Side-chain replacements in a nanobody designed against a DUF2237 protein

The target is a DUF2237 domain-containing protein: MAERNVLGGELEQCGTSPMTGFYRDGCCTSGPEDLGSHTICAVVTSEFLEHQRGIGNDLATPMPEYGFPGLVPGDRWCVTALNWARAHRDGAAAHVVLAATNEAVLRVVPLEALRQHAVDVPPDLSSLT

The starting nanobody, numbered sequentially along its chain: AVQLQASGGGFVQPGGSLRLSCAASGFTSNYINSGWFRQAPGKEREFVSYIDGLGDITYYADSVKGRFTISRDNSKNTVYLQMNSLRAEDTATYYCAKKLNDQGLLRSEEYPYWGQGTQVTVSS

Folding the sequences together gives this model.
């Protein structure tokens, strides 16, 4: 059974260029081995990348020998829930694609925080009001 | 050059305690994510514990939860693993490792920087 997004639908692909996901399958799928909960489909910004570097999470520098391509502003990436939440508290949260964000994140991050940074909308806006 | 020095291993009876240390030098920041891995003879290297650069986010393998505690002192650029209630199956060489991002926390292949191992032997 496919995993679900935070909107109650089937989890959509986050991105493939760069190829994201804990399992490098383009999706923010998660399982018992994903201890960091790479469940938020983020559209990274320069502010988010700089915030993450300052807390020891360098998402910009490529590490191809270790399977990490390095990110530039605008890239879609499945980021870890707690590091995104820290950026949110510090006013540096990346944008979020809700349809590609795994519902498992809701155990850690409230939907309202994710919505504040959402760049996608459901097909029917009346369902959000 | 980057160096990681793991220490604190030794011989201990079941139920005993040890504290491992991983002192780092040569990094441009004291806020680098760290992991502990272990490898017993004839077995694959396995994840033990992780701590993020600020020390606020920690993870543990199920086999050690409740018995091991990871911590850090960034003023000394040192990460610690307090191991309590030790069991024979905890016998292994323990390695500290560091990585610059939060990708692939369980996989040893994701860690570019490694210390020398320190031996932990739990036997009656």

All structures and binding outcomes here are computed predictions, and none has been measured.

True or false: L100K makes the nanobody a weaker binder of the target. Prediction: true, it becomes weaker, and the starting design remains the reference, meaning the best design so far. Leu100, in the binder's CDR3 loop, forms a backbone-to-backbone hydrogen bond with target Asp58. Lysine keeps that bond, so the contacts do not explain the loss.

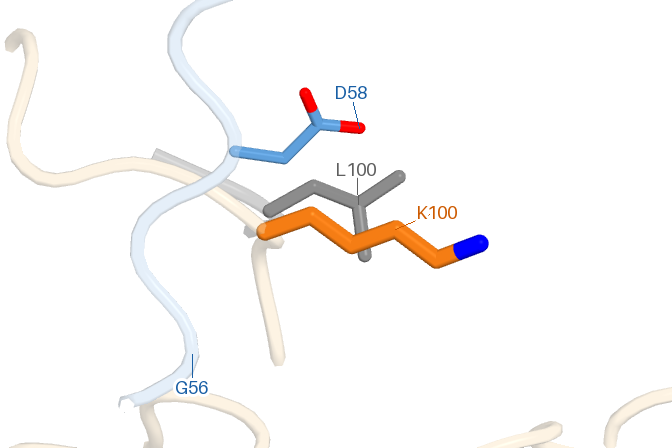
L100K beside target Gly56 and Asp58, with the old side chain in gray, the new one in orange and target residues in blue. The close-ups each come from a single predicted structure, whose polar contacts are dashed; the text goes by what most predictions agree on, which may be fewer bonds.

Should I prioritize Y31K when choosing which binders to make? Prediction: yes, binding rises, and this mutant becomes the reference. Tyr31 in CDR1 only grazes target Ile55 and Gly56, and lysine brushes the same residues along with Gly54. A flexible, positive side chain may suit the end of this target helix better than a bulky ring, though no firm new contact supports the idea.

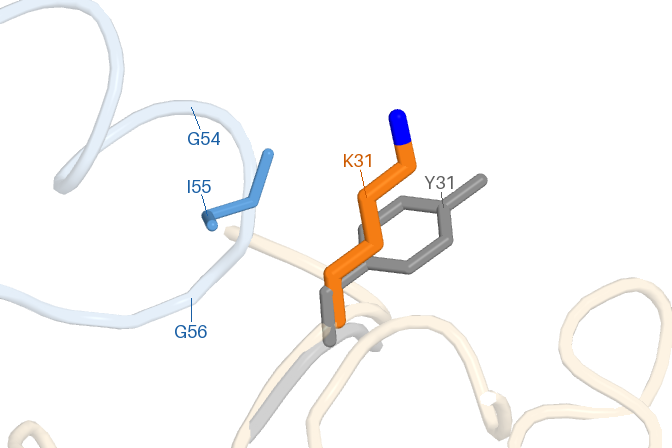
Y31K beside target Gly54, Ile55 and Gly56.

Does Y111L bring about stronger binding than that of the reference? Prediction: no, binding weakens greatly, and tyrosine stays. Tyr111 in CDR3 has only a glancing contact with target Tyr66, yet the leucine mutant cannot be placed reliably on the target. So light a contact hardly explains the drop; perhaps the ring supports the shape of CDR3 itself.

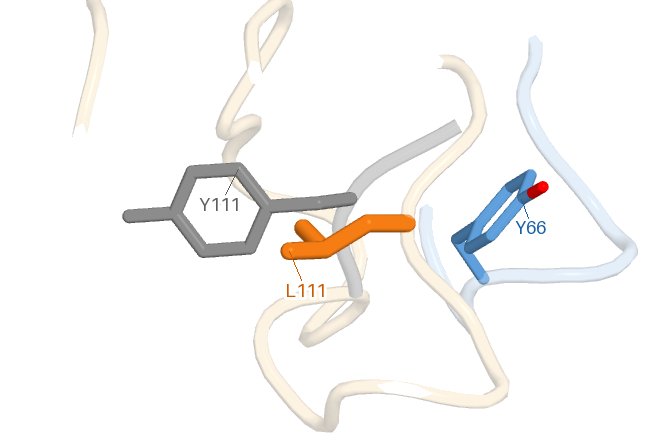
Y111L, laid onto the reference's pose, near target Tyr66.

In which direction does I57Y push binding? Prediction: downward, so Ile57 is kept. This CDR2 residue rests against Leu82 in a target helix, and tyrosine does the same. With the contact preserved, one possible reading is that the compact, branched isoleucine fits this spot better than a long aromatic side chain.

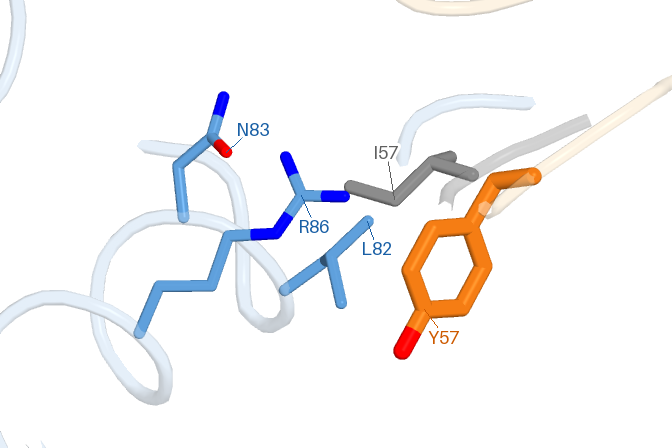
I57Y with target Leu82, Asn83 and Arg86.

Please excuse the basic question, but what does E110D do to affinity for the target? Prediction: it leaves it about the same, and the reference keeps Glu110. Either acid at this CDR3 position merely skims target Tyr66. Shortening a peripheral side chain while preserving its charge seems to matter little.

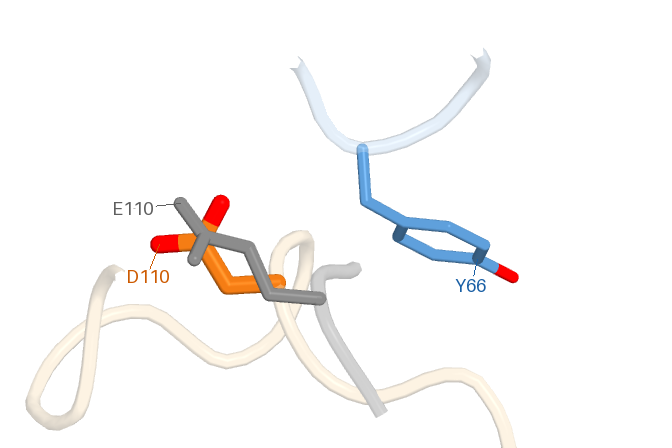
E110D near target Tyr66.

Would one anticipate the L106S mutant to bind the target less well than the reference? Prediction: no, one would anticipate far better binding, and it becomes the new reference. Leu106 in CDR3 lies against target Glu33 and Leu35, which serine scarcely reaches. Meanwhile the binder's neighboring Arg107 settles against target Phe22 and hydrogen-bonds to its backbone. A small polar residue is plausibly a better neighbor for the charged Glu33, and may give the loop room to bring Arg107 into play. Giving up a contact can pay when the next residue gains.

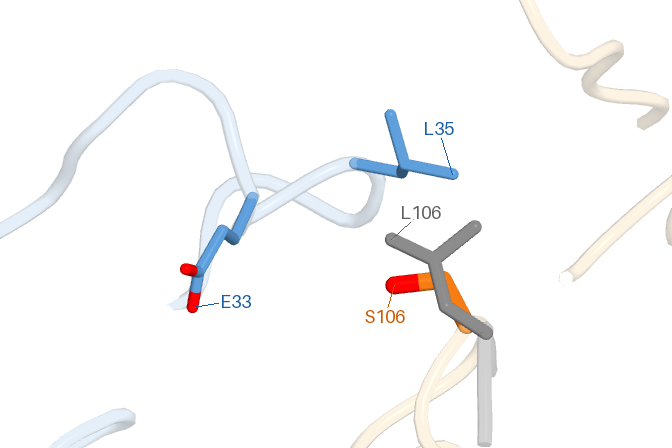
L106S with target Glu33 and Leu35.

True or false: R107M makes the nanobody a weaker binder of the target. Prediction: true, it weakens, and Arg107 stays. Methionine loses the hydrogen bond to the backbone of target Phe22 and retains only a faint touch on that residue. It is long and flexible like arginine, but its side chain cannot donate a hydrogen bond, which suggests that length alone is not enough.

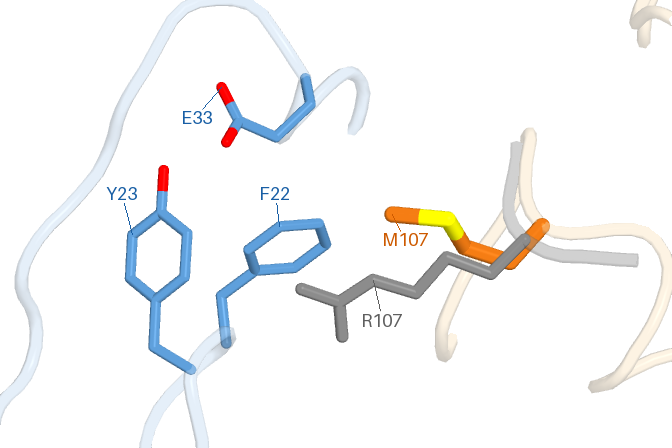
R107M with target Phe22, Tyr23 and Glu33.

Should I prioritize D102T when choosing which binders to make? Prediction: no, binding falls sharply, and the replacement is dropped. Asp102 in CDR3 nestles against target Asn57 and Thr80. Its side chain hydrogen-bonds to Asn57, Thr80 and Asn83, and its backbone to His38 and Asn57. Threonine holds on to Asn57 and Asn83 but loses Thr80 and His38. Binder Gln103 also loses its bond to target Trp77, and binder Leu54 its contact with target Arg86.

New contacts do not compensate: binder Gln103 meets target Leu59, Ser106 bonds to the backbone of target Glu33, and Glu110 forms a salt bridge with target Arg24. A hydroxyl probably cannot serve the whole polar cluster as a forked carboxylate does.

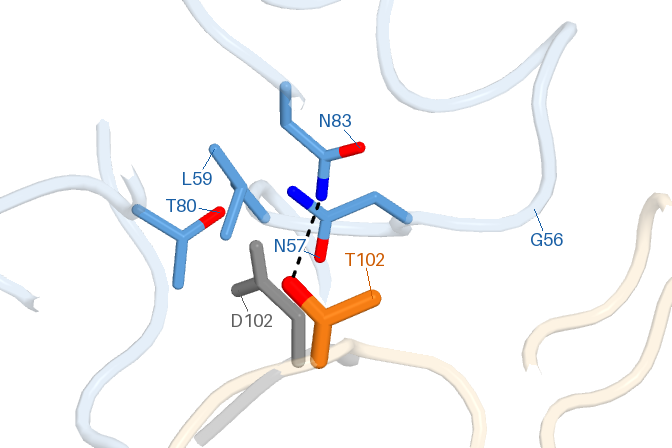
D102T among target Gly56, Asn57, Leu59, Thr80 and Asn83.

Does P112I bring about stronger binding than that of the reference? Prediction: no, binding roughly matches the reference, which keeps Pro112. Proline and isoleucine at this CDR3 position both sit against target Met63 and Tyr66. The patch appears to accept either nonpolar side chain, with no special need for proline's rigid ring.

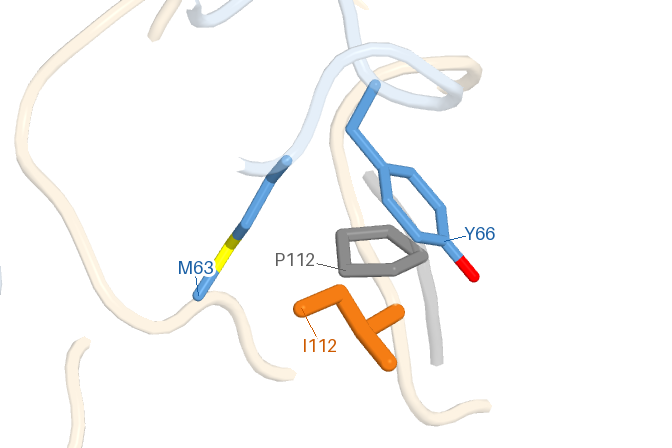
P112I with target Met63 and Tyr66.

In which direction does D102L push binding? Prediction: steeply downward, so Asp102 remains. The mutant yields no trustworthy bound arrangement from which to read new contacts. Leucine branches much as aspartate does but is entirely nonpolar, so the likely cost is the side-chain hydrogen bonding to target Asn57, Thr80 and Asn83.

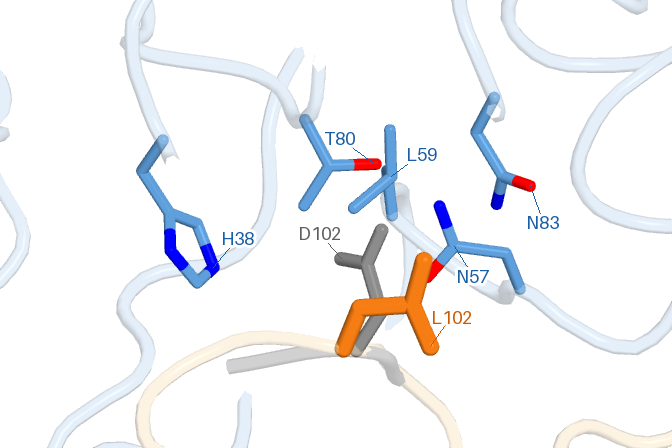
D102L among target His38, Asn57, Leu59, Thr80 and Asn83.

Please excuse another basic question, but what does N33P do to affinity for the target? Prediction: it raises it, and this mutant becomes the reference. Asn33 in CDR1 hydrogen-bonds to the backbone of target Gly56, whereas proline simply presses against that glycine. In CDR3, Asn101 gains contact with target Asn57 and Asp58, including a hydrogen bond to the Asp58 backbone.

There are losses too: binder Leu54 leaves target Arg86, Tyr59 loses its bond to the backbone of target Leu35, and the Asp102 backbone loses its bond to target His38. Proline may fit well against a residue with no side chain and seat the loops a little differently, to a net advantage.

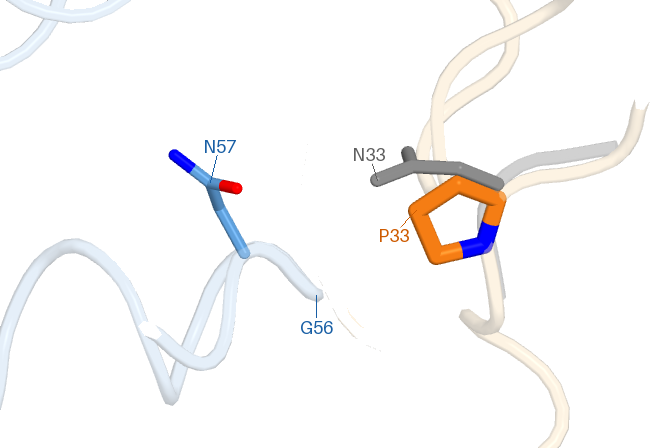
N33P with target Gly56 and Asn57.

Would one anticipate the D102K mutant to bind the target less well than the reference? Prediction: yes, much weaker binding is anticipated, and aspartate is retained. Where Asp102 bonds to target Asn57, Thr80 and Asn83, lysine leaves the binder's placement uncertain. It is longer and oppositely charged, and its side chain donates hydrogen bonds where aspartate accepts them, any of which could spoil the fit.

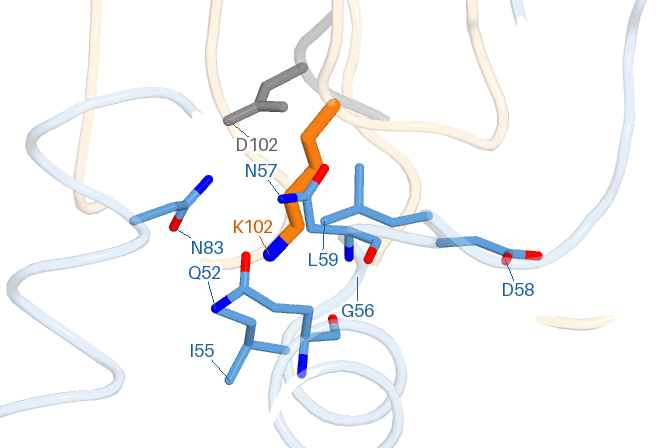
D102K, laid onto the reference's pose, with target residues including Asn57, Asp58, Leu59 and Asn83.

True or false: D102Y makes the nanobody a weaker binder of the target. Prediction: true, it becomes far weaker, and the reference is unchanged. Again no dependable model of the complex emerges. Tyrosine has a hydroxyl, but carries it at the far end of a large ring, probably in the wrong place to reproduce aspartate's bonds to target Asn57, Thr80 and Asn83.

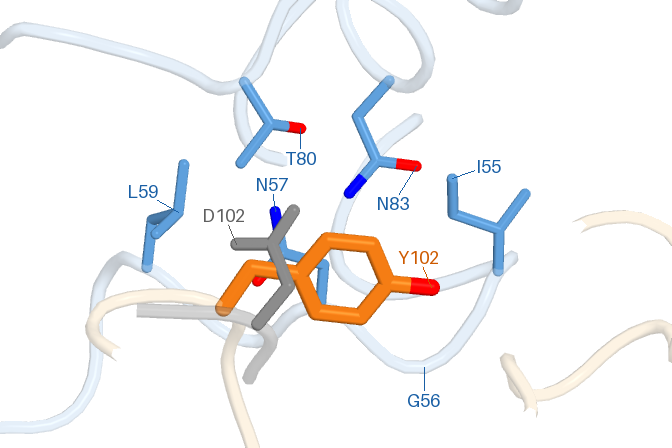
D102Y with target residues including Asn57, Leu59, Thr80 and Asn83.

Should I prioritize Y59Q when choosing which binders to make? Prediction: no, binding falls, so Tyr59 stays. This CDR2 tyrosine covers Leu35 and Gly36 in a target loop. Glutamine still meets Leu35 and adds a hydrogen bond to its backbone, but gives up Gly36. Elsewhere, binder Leu105 gains contact with target Leu35, while Asn101 no longer rests against target Asp58. The ring's broad face seems to be worth more here than the added hydrogen bond.

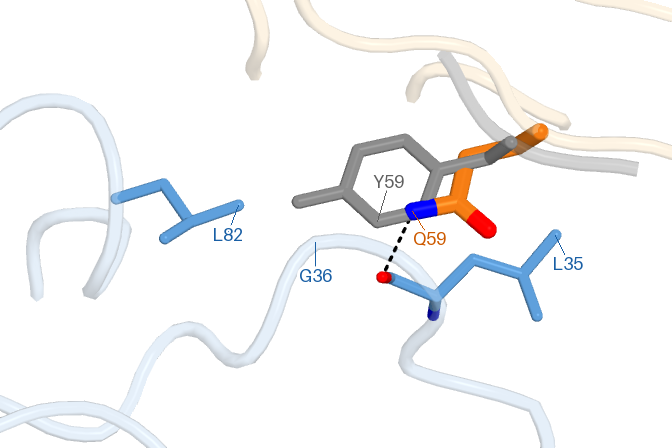
Y59Q with target Leu35, Gly36 and Leu82.

Does R107D bring about stronger binding than that of the reference? Prediction: no, binding weakens, and Arg107 is kept. Arginine leans on target Phe22 and bonds to its backbone, while aspartate makes no lasting contact with the target. Binder Asn101 also loses its hold on target Asn57 and Asp58, although the Asp102 backbone regains target His38 and Leu105 meets target Leu35. Like methionine, aspartate lacks a side-chain hydrogen bond donor, which may explain why both fall short.

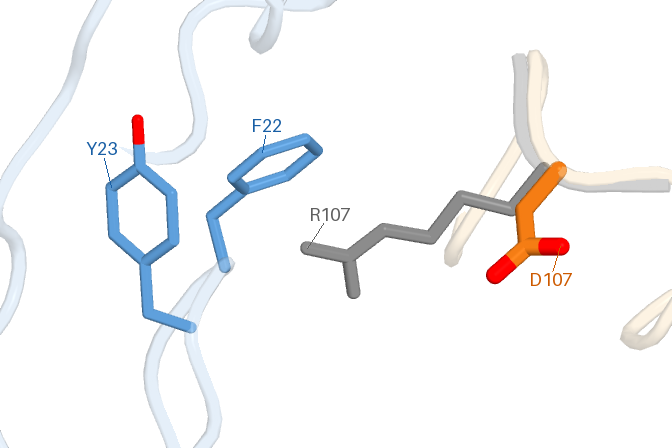
R107D with target Phe22 and Tyr23.

The best design overall is Y31K+N33P+L106S, with a confidently modelled interface and far better predicted binding than the start. Its sequence is: AVQLQASGGGFVQPGGSLRLSCAASGFTSNKIPSGWFRQAPGKEREFVSYIDGLGDITYYADSVKGRFTISRDNSKNTVYLQMNSLRAEDTATYYCAKKLNDQGLSRSEEYPYWGQGTQVTVSS

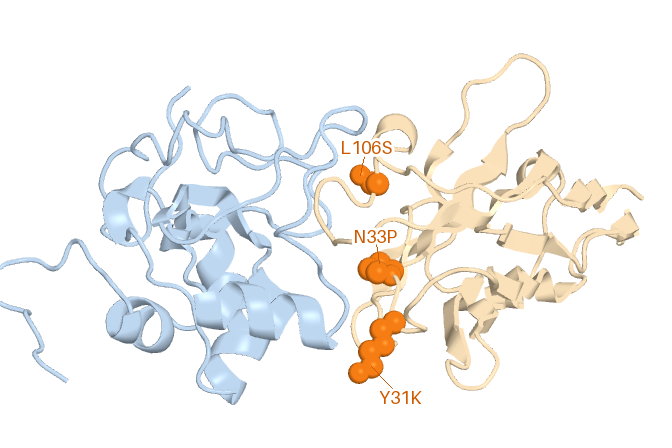
The whole final complex, with the target in pale blue, the binder in pale orange and the side chains of Y31K+N33P+L106S as orange spheres.

What the predictions favor most clearly is aspartate at binder position 102, bonded to target Asn57, Thr80 and Asn83. Threonine, leucine, lysine and tyrosine all cost heavily there. In the final model, the surrounding CDR3 residues extend this core: Leu100 and Asn101 bond to the backbone of target Asp58, Gln103 lies against target Leu59, Phe68 and Trp77, and the Gly104 backbone bonds to target His38. Further along, the predictions favor a small polar serine at 106, which now bonds to the backbone of target Glu33, and a long hydrogen bond donor, arginine, at 107 to reach target Phe22.

Around that core, the modelled target prefers proline at binder position 33 against its Gly56, compact isoleucine at 57 against its Leu82, aromatic tyrosine at 59 over its Leu35 and Gly36, and lysine rather than tyrosine at 31. Binder Asp52 and Asp56 form salt bridges with target Arg86, while Phe47 and Leu54 meet target Leu35 and Ile55 respectively, though no mutant tests these positions. Position 110 tolerates a shorter acid, and 112 another nonpolar residue.

Beyond replacing Asp102, the predictions argue against leucine at 106, methionine or aspartate at 107, tyrosine at 57 and glutamine at 59. They also favor keeping Leu100 over lysine and especially Tyr111 over leucine, since those side chains appear to matter more than their target contacts suggest.